Engineer: A binder at this site has to cover exposed hydrophobic side chains while accommodating the acidic and basic residues around them. The target is a bacterial co-chaperone DjlA N-terminal domain-containing protein: MKSILHKLFRSSEPQSSAFDQEHALHVATATLLVEVCRADFVEQQSELDRMRQLLAQQFSLNETDLDELMFQARESADKLVSIQHITRLLNEQFDASMKVRVVEMMWQVVYADGIKDRYEEHLIRQVSELLYLPHSKFIQARHKAEQSIDN

The starting design is a 94-residue minibinder: GKAEYEKKKAAAIERLREVNMKADDVEEKHGLKVPKAEAEKEPDPEADEKIAGAVFLRKVLLKEIFEKLQAGEITPDEAMKMIEEVLKEVEKLQ

Modelled complex:
Amino acid sequence: MKSILHKLFRSSEPQSSAFDQEHALHVATATLLVEVCRADFVEQQSELDRMRQLLAQQFSLNETDLDELMFQARESADKLVSIQHITRLLNEQFDASMKVRVVEMMWQVVYADGIKDRYEEHLIRQVSELLYLPHSKFIQARHKAEQSIDN
Amino acid sequence: GKAEYEKKKAAAIERLREVNMKADDVEEKHGLKVPKAEAEKEPDPEADEKIAGAVFLRKVLLKEIFEKLQAGEITPDEAMKMIEEVLKEVEKLQ
């Protein structure tokens, strides 16, 4: 019977729970980026393009995995989940350097058209506070994102 | 005229973004943890309710007002009235 062999192969596969946890962190990160794009209630293509570039680079994703991540992040952002629930997941799993990187990525997305406004800045500051980052690290992340535009 | 309409629409969108930011502030206020006990937060049903309310106000009500305004289904004056009512609800959650 084919089902016994199938079950044996399924039970011997690599641990999907470690992959699922890493994937959940990728989705949480991407969701924060979608939230900052939505701060003006209109997702601009330049911000979405920059978000795709940053996520692919940060997590070493091919186009198929990136498309899936973007879809899941937009679905997650559509749900009635608070940003503080998302940052709580990141606080449990990311170290300080990765949390600073998340804030830097948020700045890089909002800088895609070269202009930031006070609402986007306010949201990024709130995320930084919910990630418990020192103010100096928030400033460092912003400065680093500004340098990547000027280059 | 068209110029007046667009000016009022821009003002309504600006106000909508302000109220959305205030709803975000409610979520932050009630979402912050005591740093020492991050992993074991005690349940706080009142804070959770306020967070859920703020999320609903910004992700459902403000989003709907924006979409209707962009579609021309409501006027900028109507949108402004609705936005001010949402602000009253946000203030109750603070």
């Amino acid at each position: 019977m084919k089902s016994i062999l199938h079950k044996l192969f399924r039970s011997s596969e690599p641990q999907s729970s470690a992959f699922d946890q890493e994937h959940a962190l990728h989705v949480a990160t991407a969701t924060l980026l979608v939230e900052v794009c939505r701060a003006d209630f209109v997702e601009q293509q330049s911000e979405l393009d920059r978000m795709r570039q940053l996520l692919a680079q940060q997590f070493s994703l091919n186009e198929t995995d990136l498309d899936e991540l973007m879809f899941q992040a937009r679905e997650s952002a559509d749900k009635l989940v608070s940003i503080q629930h998302i940052t709580r997941l990141l606080n449990e799993q990311f170290d300080a350097s990765m949390k600073v990187r998340v804030v830097e990525m948020m700045w890089q997305v909002v800088y895609a058209d070269g202009i930031k406004d006070r609402y986007e800045e306010h949201l990024i500051r709130q995320v930084s506070e919910l990630l418990y980052l020192p103010h100096s690290k928030f400033i460092q992340a912003r400065h680093k994102a500004e340098q990547s535009i000027d280059n | 005229g068209k110029a007046e309409y667009e000016k009022k629409k821009a003002a309504a969108i600006e106000r909508l973004r302000e109220v959305n930011m205030k709803a975000d502030d409610v979520e932050e206020k009630h979402g912050l943890k005591v740093p020492k006990a991050e992993a074991e937060k005690e349940p706080d049903p009142e804070a959770d309710e306020k967070i859920a309310g703020a999320v609903f106000l910004r992700k459902v009500l403000l989003k709907e007002i924006f979409e209707k305004l962009q579609a021309g289904e409501i006027t900028p004056d109507e949108a402004m009235k609705m936005i001010e009512e949402v602000l009253k609800e946000v203030e109750k959650l603070q």

Analyst: Two of its helices face the target. All structures and binding effects here are inferred by computation, not observed.

Engineer: Binder L32 rests on target L130, E38 has no steady partner, and loop residue K41 lies near the like charge of target R88. Does L32F+E38F+K41Y make a better or worse binder?

Analyst: A far worse one, by prediction. No reliable pose emerges, so none of the three aromatics can be singled out.

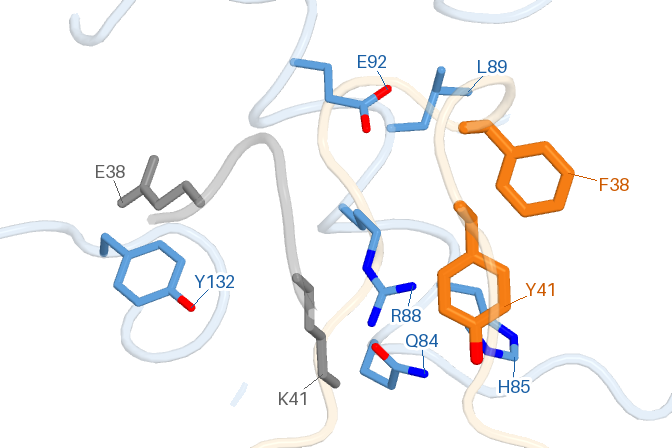
E38F+K41Y overlaid on the earlier pose near target Q84, R88 and Y132, with old side chains gray, new ones orange and target residues blue. These views use one predicted model apiece and draw its polar contacts as dashes; the text follows the consensus of the predictions, so the two can differ.

Engineer: K41W alone removes that positive charge beside target R88. Does it beat the current lead, still the starting design?

Analyst: No, they are predicted to be on par. Tryptophan lies against target R88, but trading repulsion for packing apparently matters little in this loop.

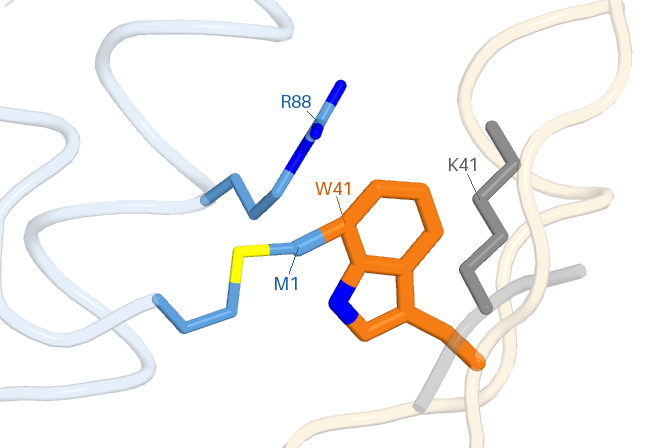
K41W with target M1 and R88.

Engineer: E38N changes the helix 1 glutamate that lacks a steady partner. Gain, loss or neutral?

Analyst: A large predicted loss. Asparagine finds no partner either, while binder R17 loses target D40 and D117, and binder E14 stops packing against target Y119. Local contacts do not explain this, though asparagine's poor helix propensity may contribute.

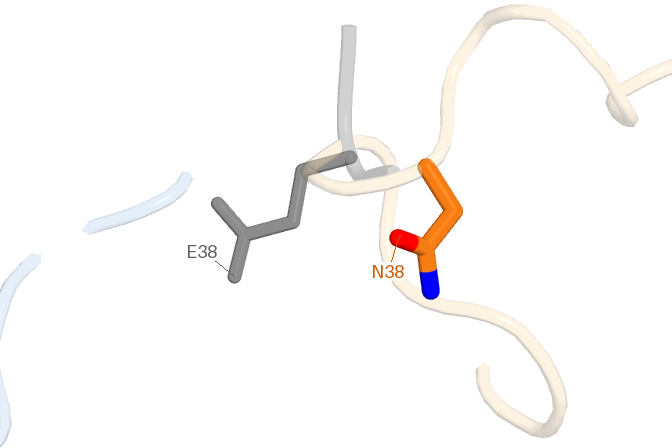
E38N, with the old binder overlaid on the new pose and no target residue close enough to draw.

Engineer: In helix 1, R17 touches target D40 and Y119 and pairs with its D117, N20 touches target F41, and M21 covers target Y119 and H122. Does R17P+N20Q+M21L improve affinity?

Analyst: No, predicted affinity drops sharply, and the pose shifts. Glutamine adds a hydrogen bond to the target A39 backbone and leucine keeps methionine's partners, but proline holds none of arginine's. Proline also disrupts helices, making it a plausible but unisolated cause.

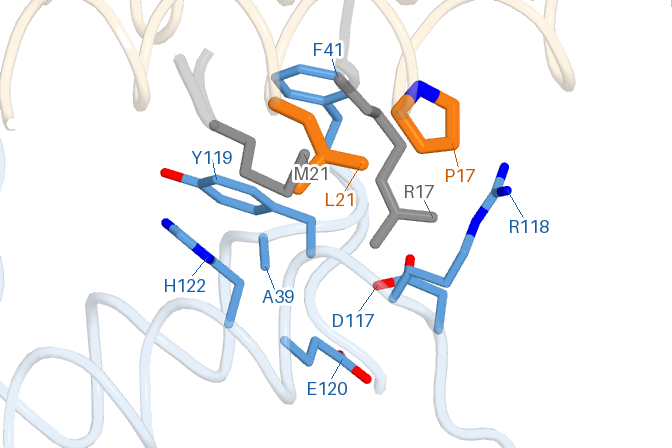
R17P+M21L with target F41, D117, Y119 and H122.

Engineer: Binder L16 and F66 contact target F41, and V55 sits against target L80, V81 and S82. L16M+V55A+F66Y would impair recognition: true?

Analyst: True, modelled recognition is severely impaired, with no dependable pose. Disturbing two hydrophobic patches together may be responsible.

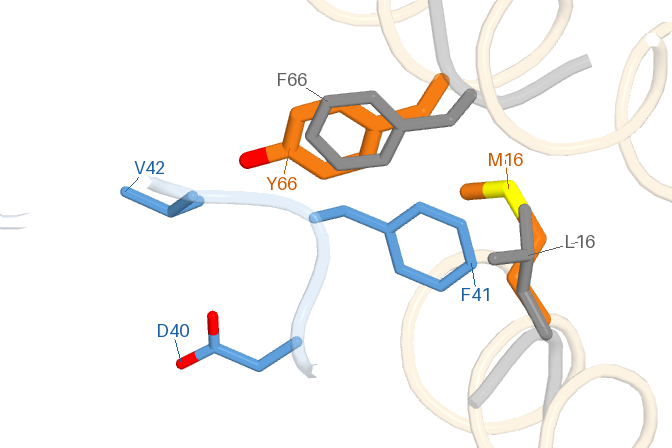
L16M+F66Y with target D40, F41 and V42.

Engineer: D24, in helix 1, only grazes target L123 and Q126. Is the binder better or worse with D24R?

Analyst: Far better, by prediction, and this becomes the current lead. Arginine forms a salt bridge with target E35 and packs against its L123. The longer side chain probably fills space that aspartate leaves empty, while bringing a complementary charge.

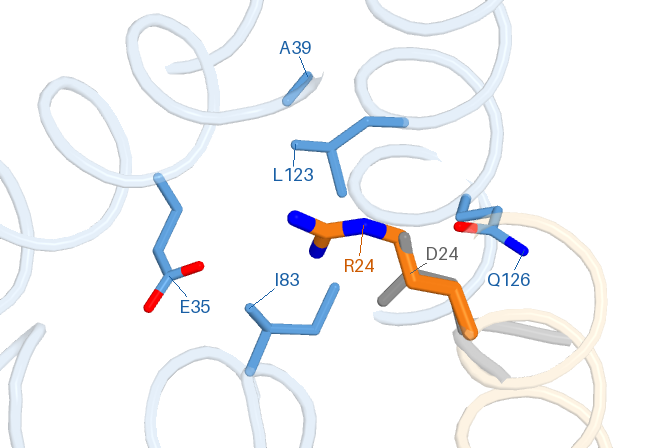
D24R with target E35, A39, I83, L123 and Q126.

Engineer: Binder E27 hydrogen-bonds to target S82. Is the E27Q version better than the current lead?

Analyst: No, it is predicted to be a much poorer binder. Glutamine bonds to the target V81 backbone instead, the pose shifts, and binder E28 leaves target Q126 for target S82. Replacing an acceptor oxygen with a donor group may upset the alignment of helix 1.

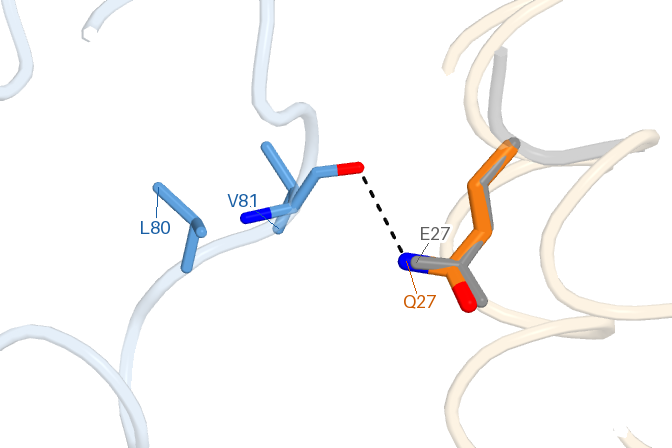
E27Q near target L80 and V81, with the old binder overlaid on the new pose.

Engineer: V55A alone trims the helix 2 valine lying against target L80, V81 and S82. Gain, loss or neutral?

Analyst: A large computed loss. Alanine reaches only target V81. Binder I51 loses target Q84, and binder K59 trades backbone bonds at target K79 and V81 for one at L80. Valine's bulk likely seats the helix against this target loop.

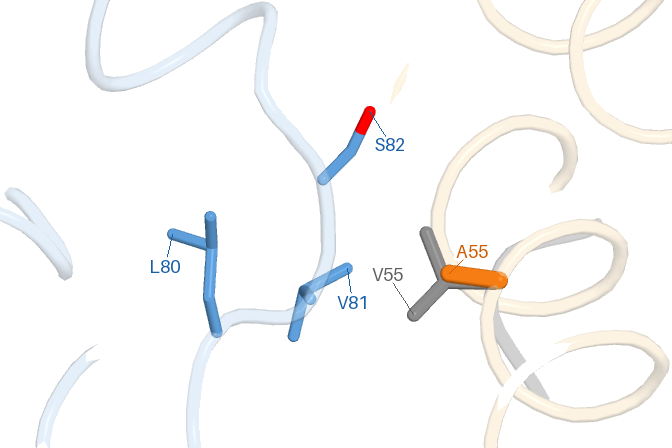
V55A with target L80, V81 and S82.

Engineer: Binder R17 touches target D40 and Y119, E27 bonds to target S82, and F66 meets target F41 and V42. Does R17G+E27Y+F66Q improve affinity?

Analyst: No, expected affinity falls steeply, and the binder cannot be placed with confidence. Glycine may loosen the helix and glutamine may suit the nonpolar patch poorly, but the three effects cannot be separated.

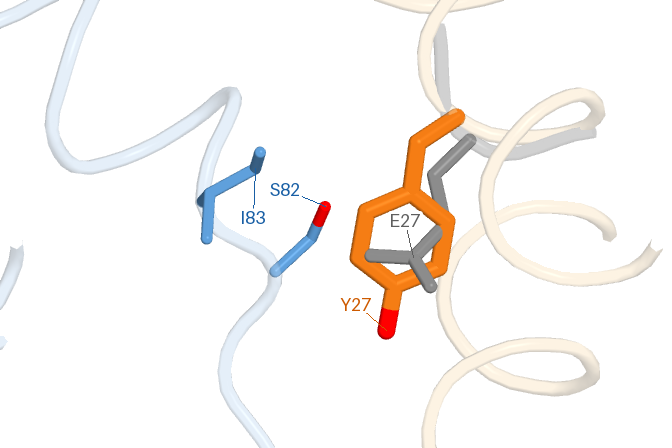
E27Y overlaid on the earlier pose near target S82 and I83.

Engineer: F56, in helix 2, makes no lasting target contact. F56L would impair recognition: true?

Analyst: Not true; predicted recognition stays steady. Leucine makes no lasting contact either, so the ring seems dispensable. The current lead keeps F56.

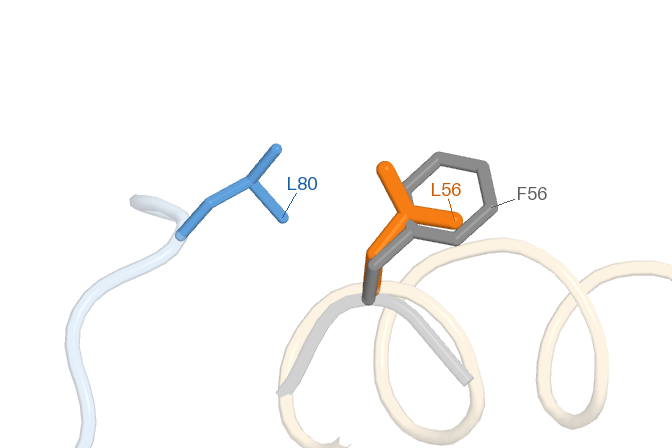
F56L with target L80.

Engineer: Binder R24 pairs with target E35 and touches its L123. Binder E28 bonds to target Q126 and touches its L130, but sits near its acidic E129. Binder P35 just brushes target Y132. Does R24Y+E28Y+P35Q make a better or worse binder?

Analyst: A better one, by prediction, and all three mutations enter the current lead. Y24 gives up the salt bridge but nestles against target A39, I83 and L123. Y28 lies along target Q126, E129 and L130, hydrogen-bonding to that glutamate. Q35 bonds to target T87, Y132 and the L130 backbone. Broader packing, relieved repulsion and removing a proline from helix 1 could all contribute.

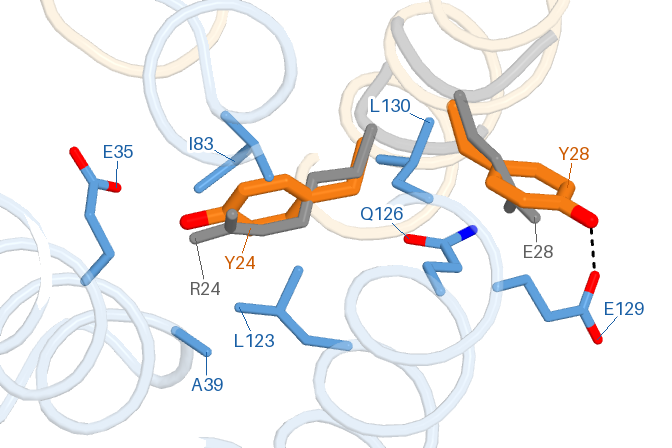
R24Y+E28Y with target A39, I83, L123, Q126, E129 and L130.

Engineer: Binder E27 now bonds to the target I83 backbone, while E38 and K63 form salt bridges with target R88 and D78, respectively. Is E27P+E38I+K63L better than the current lead?

Analyst: No, it is modelled as a far poorer binder. Proline hardly reaches the target, isoleucine touches target R88, and leucine meets target F41. Losing two salt bridges and a hydrogen bond, with proline inside a helix, probably outweighs that packing.

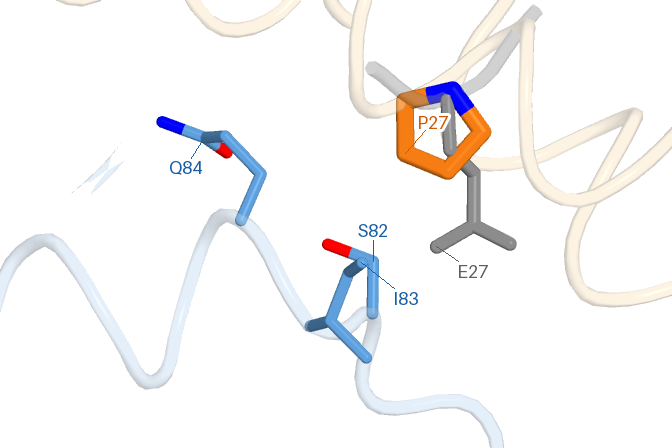
E27P with target S82, I83 and Q84.

Engineer: L62, in helix 2, leans on target F41. Is L62R a gain, a loss or neutral?

Analyst: Neutral in the predictions, so it is not kept. Arginine still contacts target F41 and bonds to the backbone of target R38, but approaches that residue's positive charge. Two hydrogen bonds disappear elsewhere, and the effects may cancel.

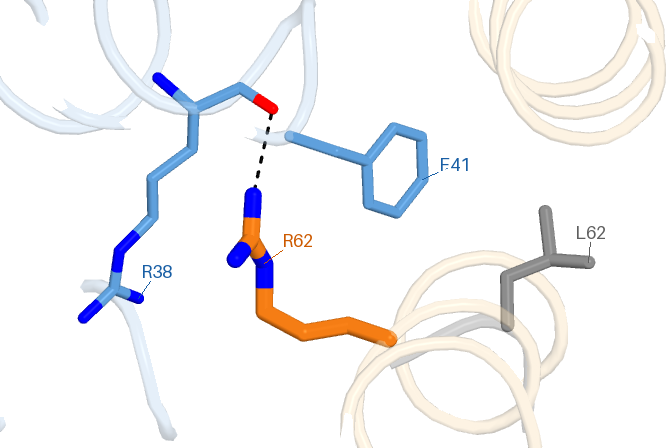
L62R near target R38 and F41, with the old binder overlaid on the new pose.

Engineer: Binder M21 covers target Y119 and H122, E38 pairs with target R88, and R58 pairs with target E35. Does M21L+E38Y+R58Y improve affinity?

Analyst: No, computed affinity drops. L21 retains both partners and Y38 still touches target R88, but Y58 has no stable contact. Both salt bridges vanish, as does one between binder E18 and target R118, so lost charge pairing is a likely reason.

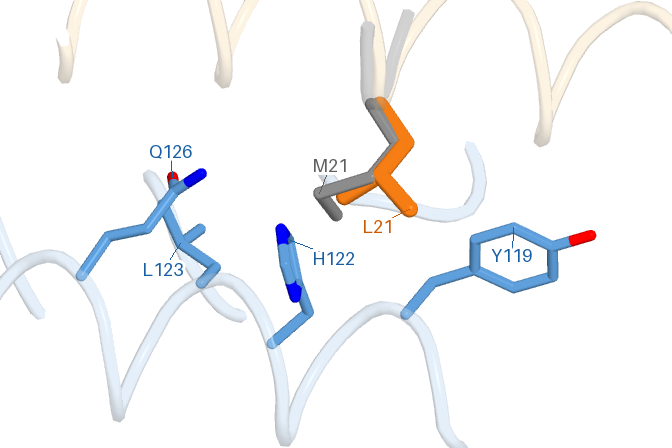
M21L with target Y119, H122, L123 and Q126.

Engineer: Binder Y24 fits against target A39, I83 and L123, E27 bonds to the target I83 backbone, and F66 touches target F41. Y24W+E27L+F66I would impair recognition: true?

Analyst: True, predicted recognition suffers greatly. Tryptophan bonds to target Q126 but loses its A39, leucine touches target I83 without a hydrogen bond, and isoleucine stays on target F41. Binder E18 also loses target R118 and Y119. The missing carboxylate at position 27 may matter, as E27Q suggests, though this variant does not isolate it.

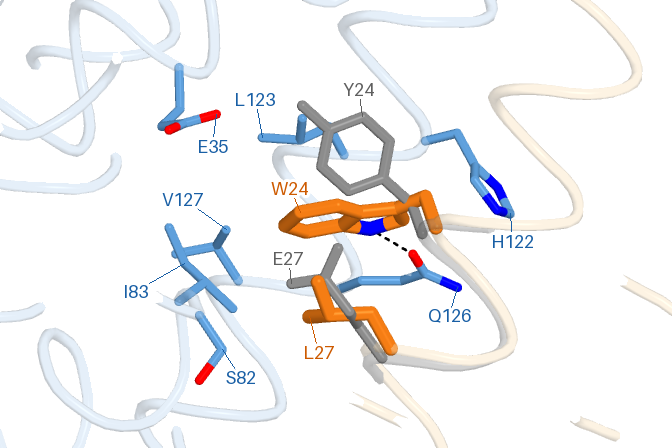
Y24W+E27L with target S82, I83, L123 and Q126.

Engineer: Which design ranks best overall?

Analyst: The one carrying D24Y+E28Y+P35Q, predicted to bind far better than the start and with a confidently modelled interface: GKAEYEKKKAAAIERLREVNMKAYDVEYKHGLKVQKAEAEKEPDPEADEKIAGAVFLRKVLLKEIFEKLQAGEITPDEAMKMIEEVLKEVEKLQ

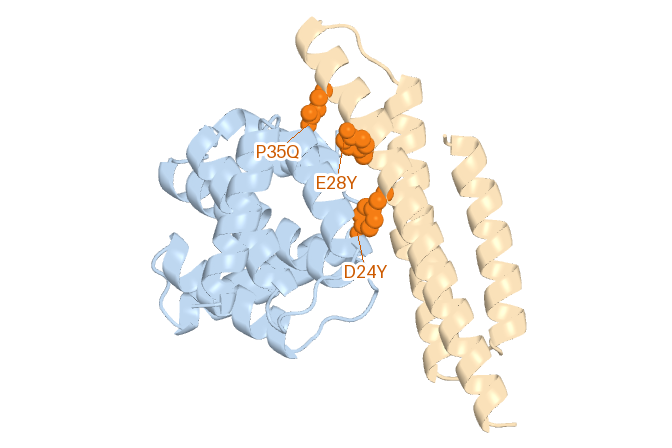
The whole final complex, with the target pale blue, the binder pale orange and the D24Y+E28Y+P35Q side chains as orange spheres.

Engineer: What does this target want from a binder?

Analyst: On helix 1, the predictions favor a side chain at position 24 long enough to pack against target L123. Arginine helps alone, and tyrosine ranks higher when accompanied by Y28 and Q35, which combine packing with hydrogen bonds around target E129 and Y132. They also favor keeping glutamate at binder positions 27 and 38, and valine's bulk at 55 against the target's L80 to S82 loop.

The best model also surrounds target F41 with binder L16, L62 and F66, and covers target Y119 with binder R17 and M21. Its basic R58, K59 and K63 meet the acids at target E35 and D78, although most of these positions are not varied singly.

The predictions argue against shrinking binder V55 and against assuming that an acid-to-amide swap is harmless. Less directly, they disfavor new prolines in helix 1 and trading salt bridges for uncharged bulk.